Side-chain requirements of a helical minibinder against an archaeal CopG domain protein

The surface covered by the binder was made up of several helical segments and adjoining loops in the C-terminal half of the target, a ribbon-helix-helix CopG domain-containing protein from Archaea. Aromatic and aliphatic side chains lay there among charged ones. The binder, a minibinder of 67 residues, met this surface with two helices.

Target sequence: MTEISISARIPEDVFKELESFMKEESLEKSASIRKLLAEGLQHWKKQQALKYLEEGKVTFLKAAQMSGISVWDLADIVREKGTVWIKSEKYITEDIEKALK

Starting binder sequence: SKQGRIEGLMAALRVLTRIIRRQKRTLRRLQREGASKRAIDRTEAKVHYTYIAMIVTLEMLAEVRAQ

Computed backbone of the complex, before any changes:
């Protein structure tokens, strides 16, 4: 596994929040940054998958794959957020009838 | 085999169709009887998950047929 080093300048108020996180989680700085970055990227992946799903650019299965979560976890997100990903019940019924004939 | 997968997915769609019809009948009954919000929400969730299963099954069927 390859690791890379990065650097960034961050606002002082953000750094104070990082220090709070470090204390609360009992993590040193590097571990805290890695954890927060991983969680942030996971959140970003989910938002991108939902966006593409709403725009009709990906199937439901592909959206789940892109976000790295199960189909059922994605189903929960769609239901809870009220995301306007709507296949009308009528269209789904029609598609099923065609597939079965 | 490709044909065997198609037939299995179509069988799944038929089962899911029977399930959603039953769930919707239950939902209509609960609404008519003035059931609790919790009971209605629970049944609506079941309907939602069944529709997701149908959508996913349709997507899988389309994928297999395109091979």
């Amino acid at each position: 596994m390859t690791e890379i080093s990065i650097s960034a300048r961050i606002p002082e108020d953000v750094f104070k929040e990082l220090e709070s996180f470090m204390k609360e989680e009992s993590l040193e700085k590097s571990a805290s940054i890695r954890k927060l970055l991983a969680e942030g990227l996971q959140h970003w992946k989910k938002q991108q998958a939902l966006k593409y799903l709403e725009e009709g650019k990906v199937t439901f299965l592909k959206a789940a794959q892109m976000s790295g979560i199960s189909v059922w976890d994605l189903a929960d997100i769609v239901r809870e957020k009220g995301t306007v990903w709507i296949k009308s019940e009528k269209y789904i019924t029609e598609d099923i009838e065609k597939a079965l004939k | 085999s490709k044909q065997g997968r198609i037939e299995g997915l179509m069988a799944a769609l038929r089962v899911l169709t029977r399930i959603i019809r039953r769930q919707k009948r239950t939902l209509r009954r609960l609404q008519r009887e003035g059931a609790s919000k919790r009971a209605i929400d629970r049944t609506e969730a079941k309907v939602h998950y069944t529709y997701i299963a149908m959508i996913v099954t349709l997507e899988m069927l389309a994928e297999v047929r395109a091979q």

All structures and outcomes were computed rather than measured, with each effect inferred by comparing predicted interfaces. Each trial made one mutation in the best variant so far, called the working design, and was judged against it.

The first trial changed E to L at position 59, in the binder's second helix. The glutamate had rested against target T59 and F60 and formed hydrogen bonds to the backbone of target F60 and L61. The mutation was expected to hurt severely, and the variant could not be placed on the target with confidence. A leucine side chain cannot accept hydrogen bonds from backbone amides, so the change probably removed a polar anchor.

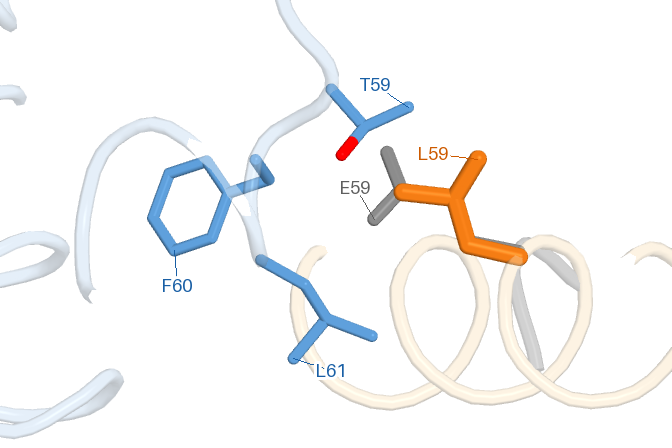
E to L at position 59, laid onto the earlier design's pose, with the old side chain in gray, the new one in orange and target T59, F60 and L61 in blue. Only one of the repeated predictions is pictured each time, with dashes for its possible hydrogen bonds; the text counts only contacts that most of the models share.

The second trial changed A to E at position 53, where the alanine, also in the second helix, had only grazed target W72. This was expected to hurt. No reliable binding arrangement emerged, possibly because a larger, charged side chain was hard to accommodate beside the indole ring.

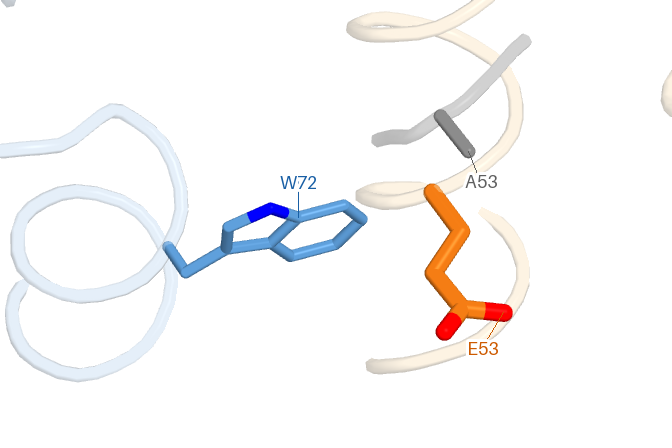
A to E at position 53, beside target W72.

In the binder's first helix, M10 lay against target L100, and the third trial changed M to I at position 10. Little difference was expected, and the working design stayed as it was. The isoleucine only brushed target A99 and L100. Elsewhere, binder L13 lost contact with target L100, while binder Y51 gained a hydrogen bond to the backbone of target S88. These small losses and gains may have offset each other.

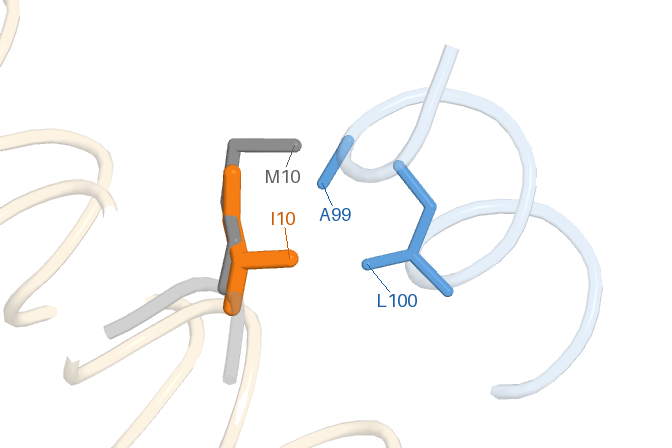
M to I at position 10, with target A99 and L100.

The fourth trial changed R to I at position 65, near the end of the second helix, where the arginine had donated a hydrogen bond to the backbone of target A99. The substitution was expected to hurt, and it left the binder's placement uncertain. Isoleucine has neither the reach of arginine nor a side-chain donor, which could account for the loss.

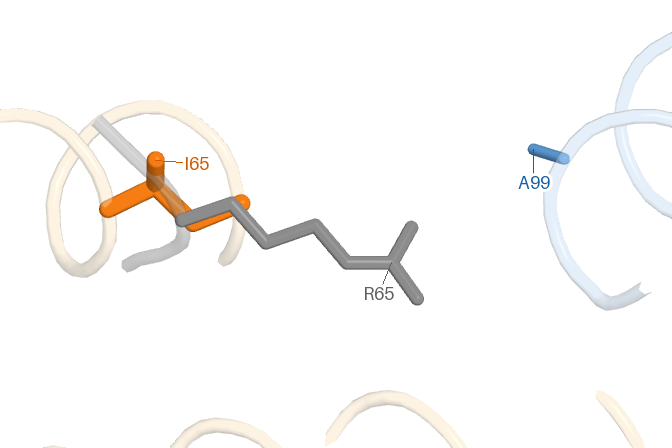
R to I at position 65, with target A99.

The fifth trial returned to the methionine that touched target L100, changing M to L at position 10. The expected effect was neutral, so methionine was retained. Leucine sat against target A99 and L100, binder Y51 gained contact with target I86, and binder I52 lost contact with target W85. Together with the isoleucine variant, this suggested that the position tolerated hydrophobic side chains of different shapes.

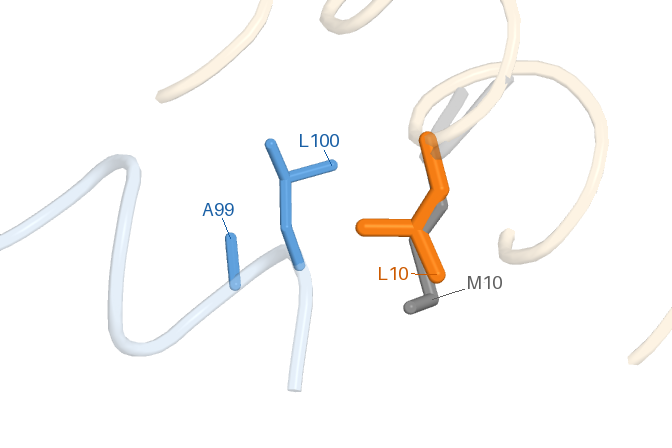
M to L at position 10, with target A99 and L100.

The sixth trial changed Y to K at position 51 in the second helix. The tyrosine had lain against target E89 and I92 and had made a hydrogen bond to that glutamate. This mutation was expected to help, and it entered the working design. Lysine kept contact with both target residues, though without the hydrogen bond, and binder M54 now reached target I92. Its flexible chain may have allowed closer packing nearby, and its positive charge plausibly suited this acidic stretch of the target, although no salt bridge from it appeared in this model.

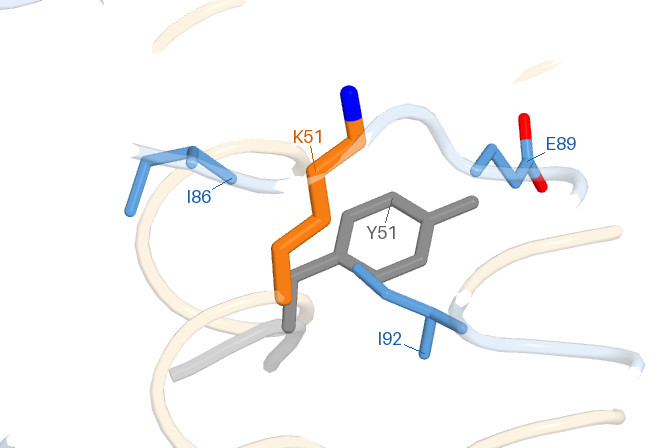
Y to K at position 51, with target I86, E89 and I92.

In the seventh trial, the arginine bonded to the backbone of target A99 was replaced again, this time by changing R to S at position 65. Serine was expected to hurt. It made no consistent contact with the target, and the binder shifted, separating binder L13 from target L100 and binder K51 and M54 from target I92. Since both a nonpolar and a short polar replacement fared worse, the position probably needed a hydrogen-bond donor with a long reach.

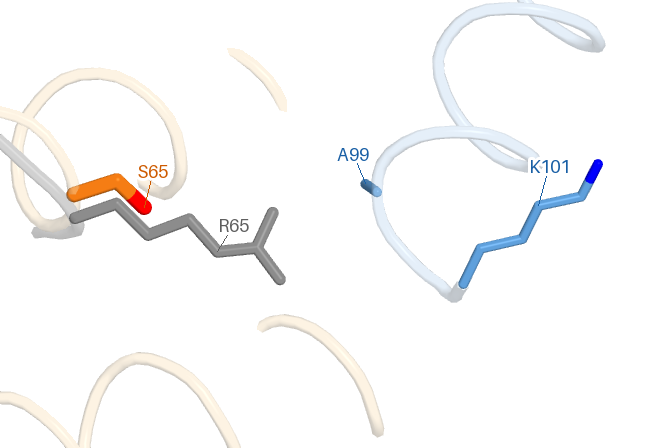
R to S at position 65, with target A99 and K101.

The eighth trial changed E to K at position 59, reversing the charge of the residue that engaged target T59 and the backbone of target F60 and L61. The reversal was expected to hurt greatly, and no dependable model of the complex was obtained. Lysine is polar, but its amine donates hydrogen bonds where the target backbone apparently called for an acceptor.

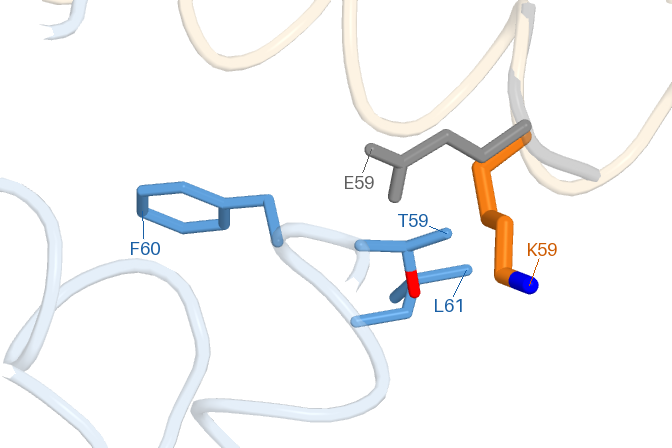
E to K at position 59, laid onto the earlier design's pose, with target T59, F60 and L61.

The binder's own L61, in the second helix, made only marginal contact with target A99. The ninth trial changed L to Y at position 61, and this was expected to hurt badly. The variant had no well-defined position on the target. So slight an original contact did not explain so large an effect, although the bulky ring might have crowded the target or disturbed packing between the binder's helices.

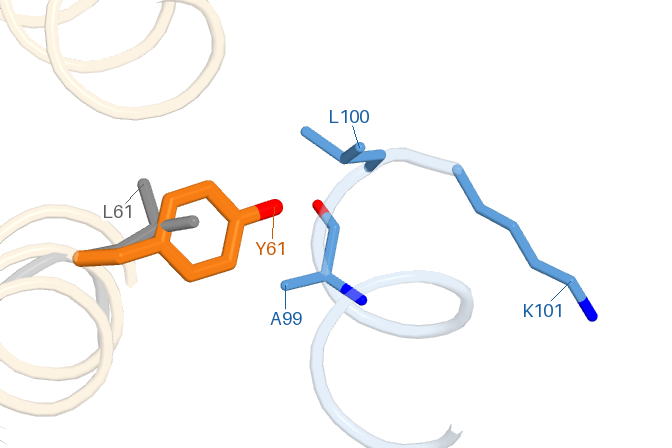
L to Y at position 61, laid onto the earlier design's pose, with target A99, L100 and K101.

The tenth trial changed A to G at position 45, earlier in the second helix, where alanine just reached target R79. It was expected neither to help nor to hurt and was not carried forward. Glycine made the same faint contact, suggesting that the methyl group contributed little at this edge of the interface.

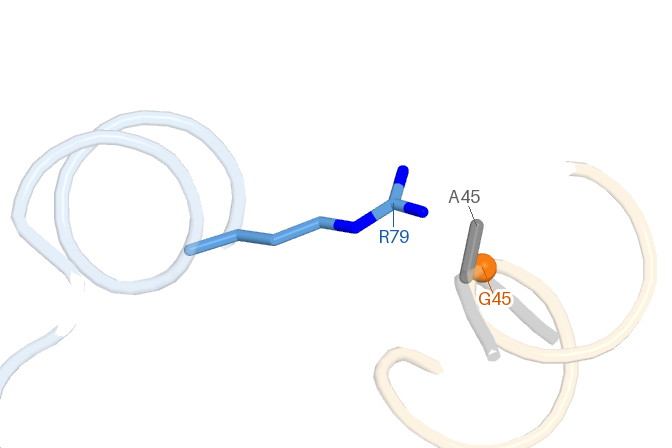
A to G at position 45, beside target R79.

The eleventh trial changed M to L at position 54, a second-helix site that nestled against target I92 and I96. Although chemically conservative, the mutation was expected to hurt a great deal, and the complex could no longer be modelled with confidence. Leucine is branched and shorter than methionine, so it may have been unable to fit against the two isoleucines as the flexible, unbranched chain had.

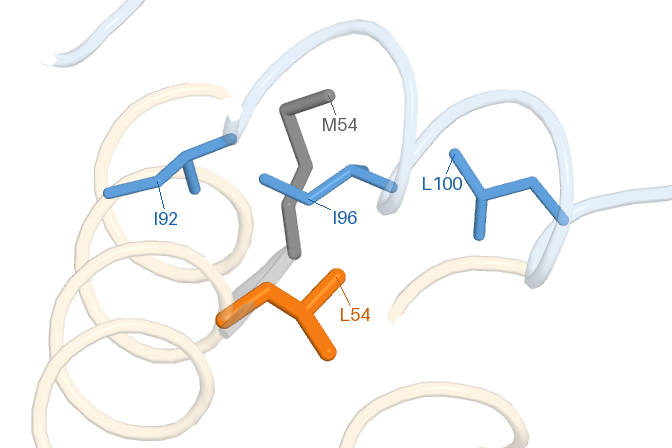
M to L at position 54, with target I92, I96 and L100.

The twelfth trial changed E to I at position 59, replacing the glutamate that touched target T59 and bonded to the backbone of target F60 and L61. Isoleucine was expected to hurt severely, and it yielded no trustworthy placement. Leucine, lysine and isoleucine all lack a side-chain acceptor, making loss of the backbone hydrogen bonds the simplest shared explanation.

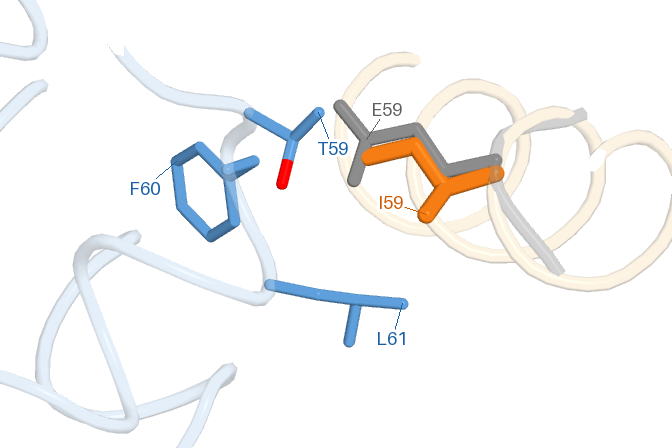
E to I at position 59, laid onto the earlier design's pose, with target T59, F60 and L61.

The thirteenth trial changed H to F at position 48 in the second helix. Histidine had contacted target V78 and R79 and formed a hydrogen bond to the backbone of target A75. The exchange was expected to help, and F48 joined K51 in the working design. The phenyl ring lay against target A75, V78, R79 and I86, while neighbouring binder Y49 gained contact with target R79. Fuller coverage of this largely nonpolar patch seemed to outweigh the lost hydrogen bond.

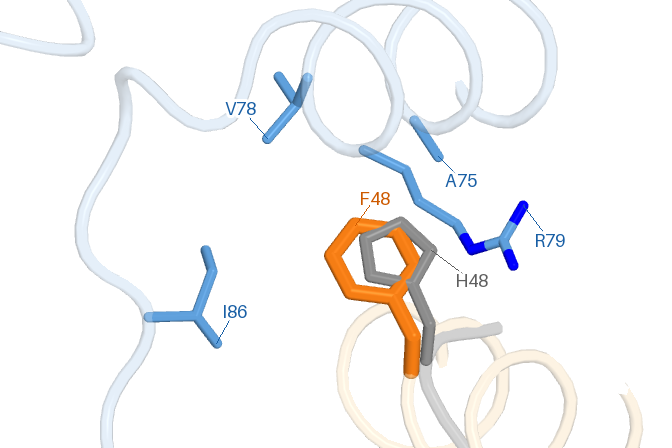
H to F at position 48, with target A75, V78, R79 and I86.

The adjacent binder tyrosine rested on target W72, A75 and R79 and made a hydrogen bond to target D76. The fourteenth trial changed Y to E at position 49, which was expected to hurt greatly. The binding arrangement became uncertain. Glutamate removed the aromatic surface and would have brought a negative charge near target D76, and either change could have contributed.

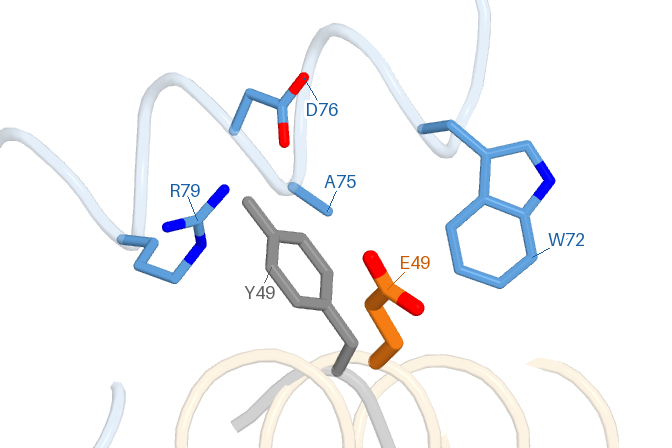
Y to E at position 49, with target W72, A75, D76 and R79.

The fifteenth trial changed L to A at position 58, where the second helix met target D95 and I96. The truncation was expected to hurt. Alanine scarcely reached target I96, and binder M54 lost contact with target I92. A new salt bridge between binder K51 and target E89, and a contact between binder V56 and target V71, apparently did not compensate for the missing hydrophobic bulk.

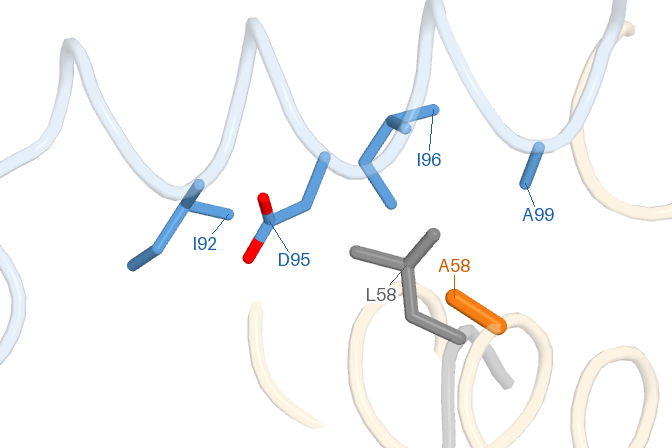
L to A at position 58, with target I92, D95, I96 and A99.

The sixteenth trial changed K to M at position 24 in the first helix. The lysine had lain along target E89 and formed a salt bridge with it. Methionine was expected to help and was kept alongside F48 and K51. It still touched target E89, while binder R21 formed a salt bridge with target E97 and binder V56 reached target V71. Binder K51 exchanged contact with target E89 for target S88, and binder R14 parted from target L100. The benefit may have come from this wider adjustment, since an exposed salt bridge often contributes little and can be given up cheaply.

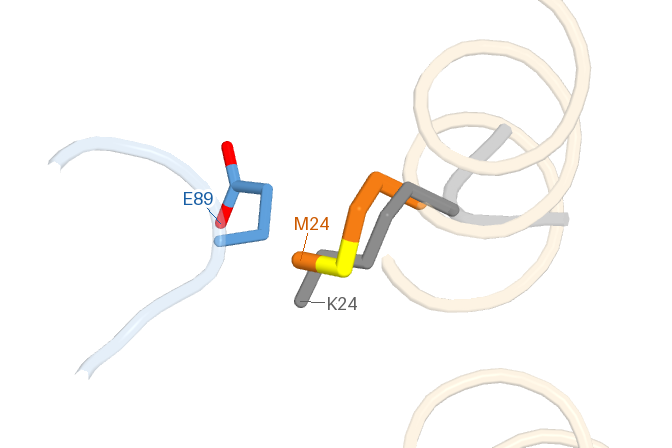
K to M at position 24, beside target E89.

The seventeenth trial changed K to Q at position 51. In the working design, this lysine now contacted target I86, S88 and I92 and donated a hydrogen bond to the backbone of target K87. The mutation was expected to hurt severely. Glutamine still touched target I86 and I92 but lost the other interactions. Binder I20 also left target E89, and the salt bridge from binder R21 to target E97 disappeared, although binder F48 and I55 gained contact with target I86. Lysine's advantage over both glutamine and tyrosine pointed to a preference for a long, positively charged side chain.

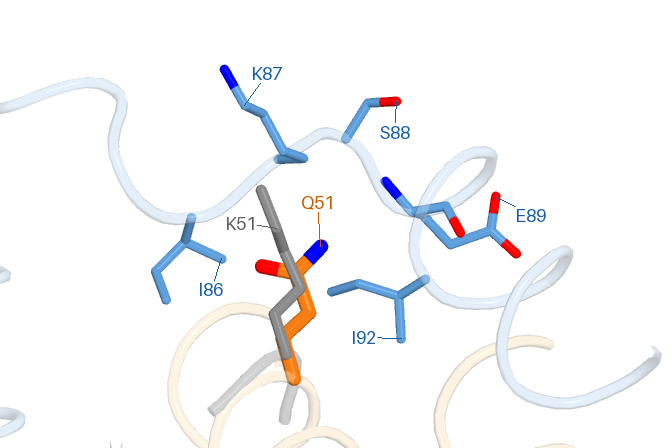
K to Q at position 51, with target I86, K87, S88, E89 and I92.

The eighteenth trial changed Y to I at position 49, replacing the tyrosine that spanned target W72, A75 and R79 and bonded to target D76. This was expected to hurt. Isoleucine retained only the contact with target W72, though binder F48 and I52 now met target I86 and binder A53 also settled against target W72. The penalty was milder than that of glutamate, suggesting that a hydrophobic side chain could do part of the tyrosine's work but could not match its ring and hydroxyl together.

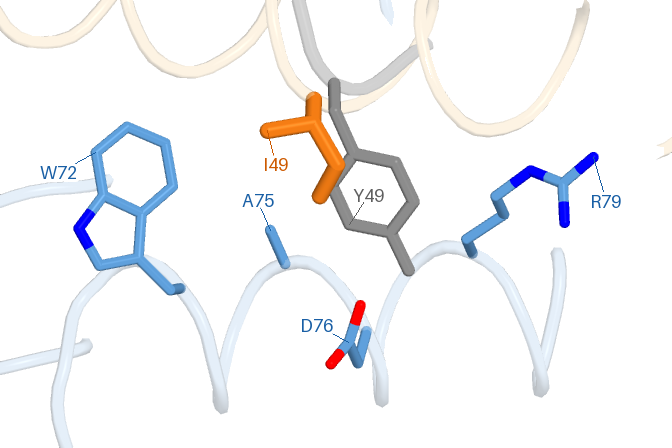
Y to I at position 49, with target W72, A75, D76 and R79.

The best design of the series came from the sixteenth trial and combined Y to K at position 51, H to F at position 48 and K to M at position 24. It ranked far above the starting design, and its interface was predicted with confidence.

Final binder sequence: SKQGRIEGLMAALRVLTRIIRRQMRTLRRLQREGASKRAIDRTEAKVFYTKIAMIVTLEMLAEVRAQ

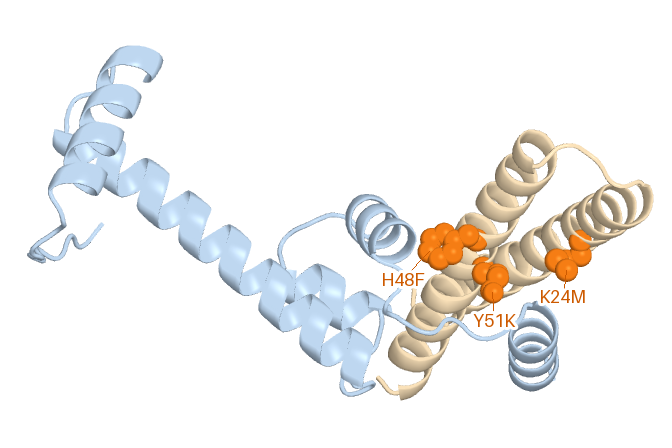
The whole final complex, with the target in pale blue, the binder in pale orange and the side chains that differ from the start as orange spheres.

Overall, the predictions favored a binder whose second helix combined hydrophobic packing with hydrogen bonds to the target backbone. The preferred polar residues were glutamate at position 59 for target F60 and L61, lysine at 51 for target K87, and arginine at 65 for target A99. Packing was best served by phenylalanine at 48 and tyrosine at 49 against the target helix bearing W72 to R79, and by methionine at 54 and leucine at 58 around target I96. On the first helix, methionine was preferred to lysine at 24. Binder position 10 tolerated leucine or isoleucine, and position 45 tolerated glycine. The predictions argued against removing the acceptor at binder position 59, giving up the lysine at 51, shortening the side chains at 58 or 65, branching at 54, losing the tyrosine at 49, placing glutamate at 53, or putting tyrosine in place of leucine at 61.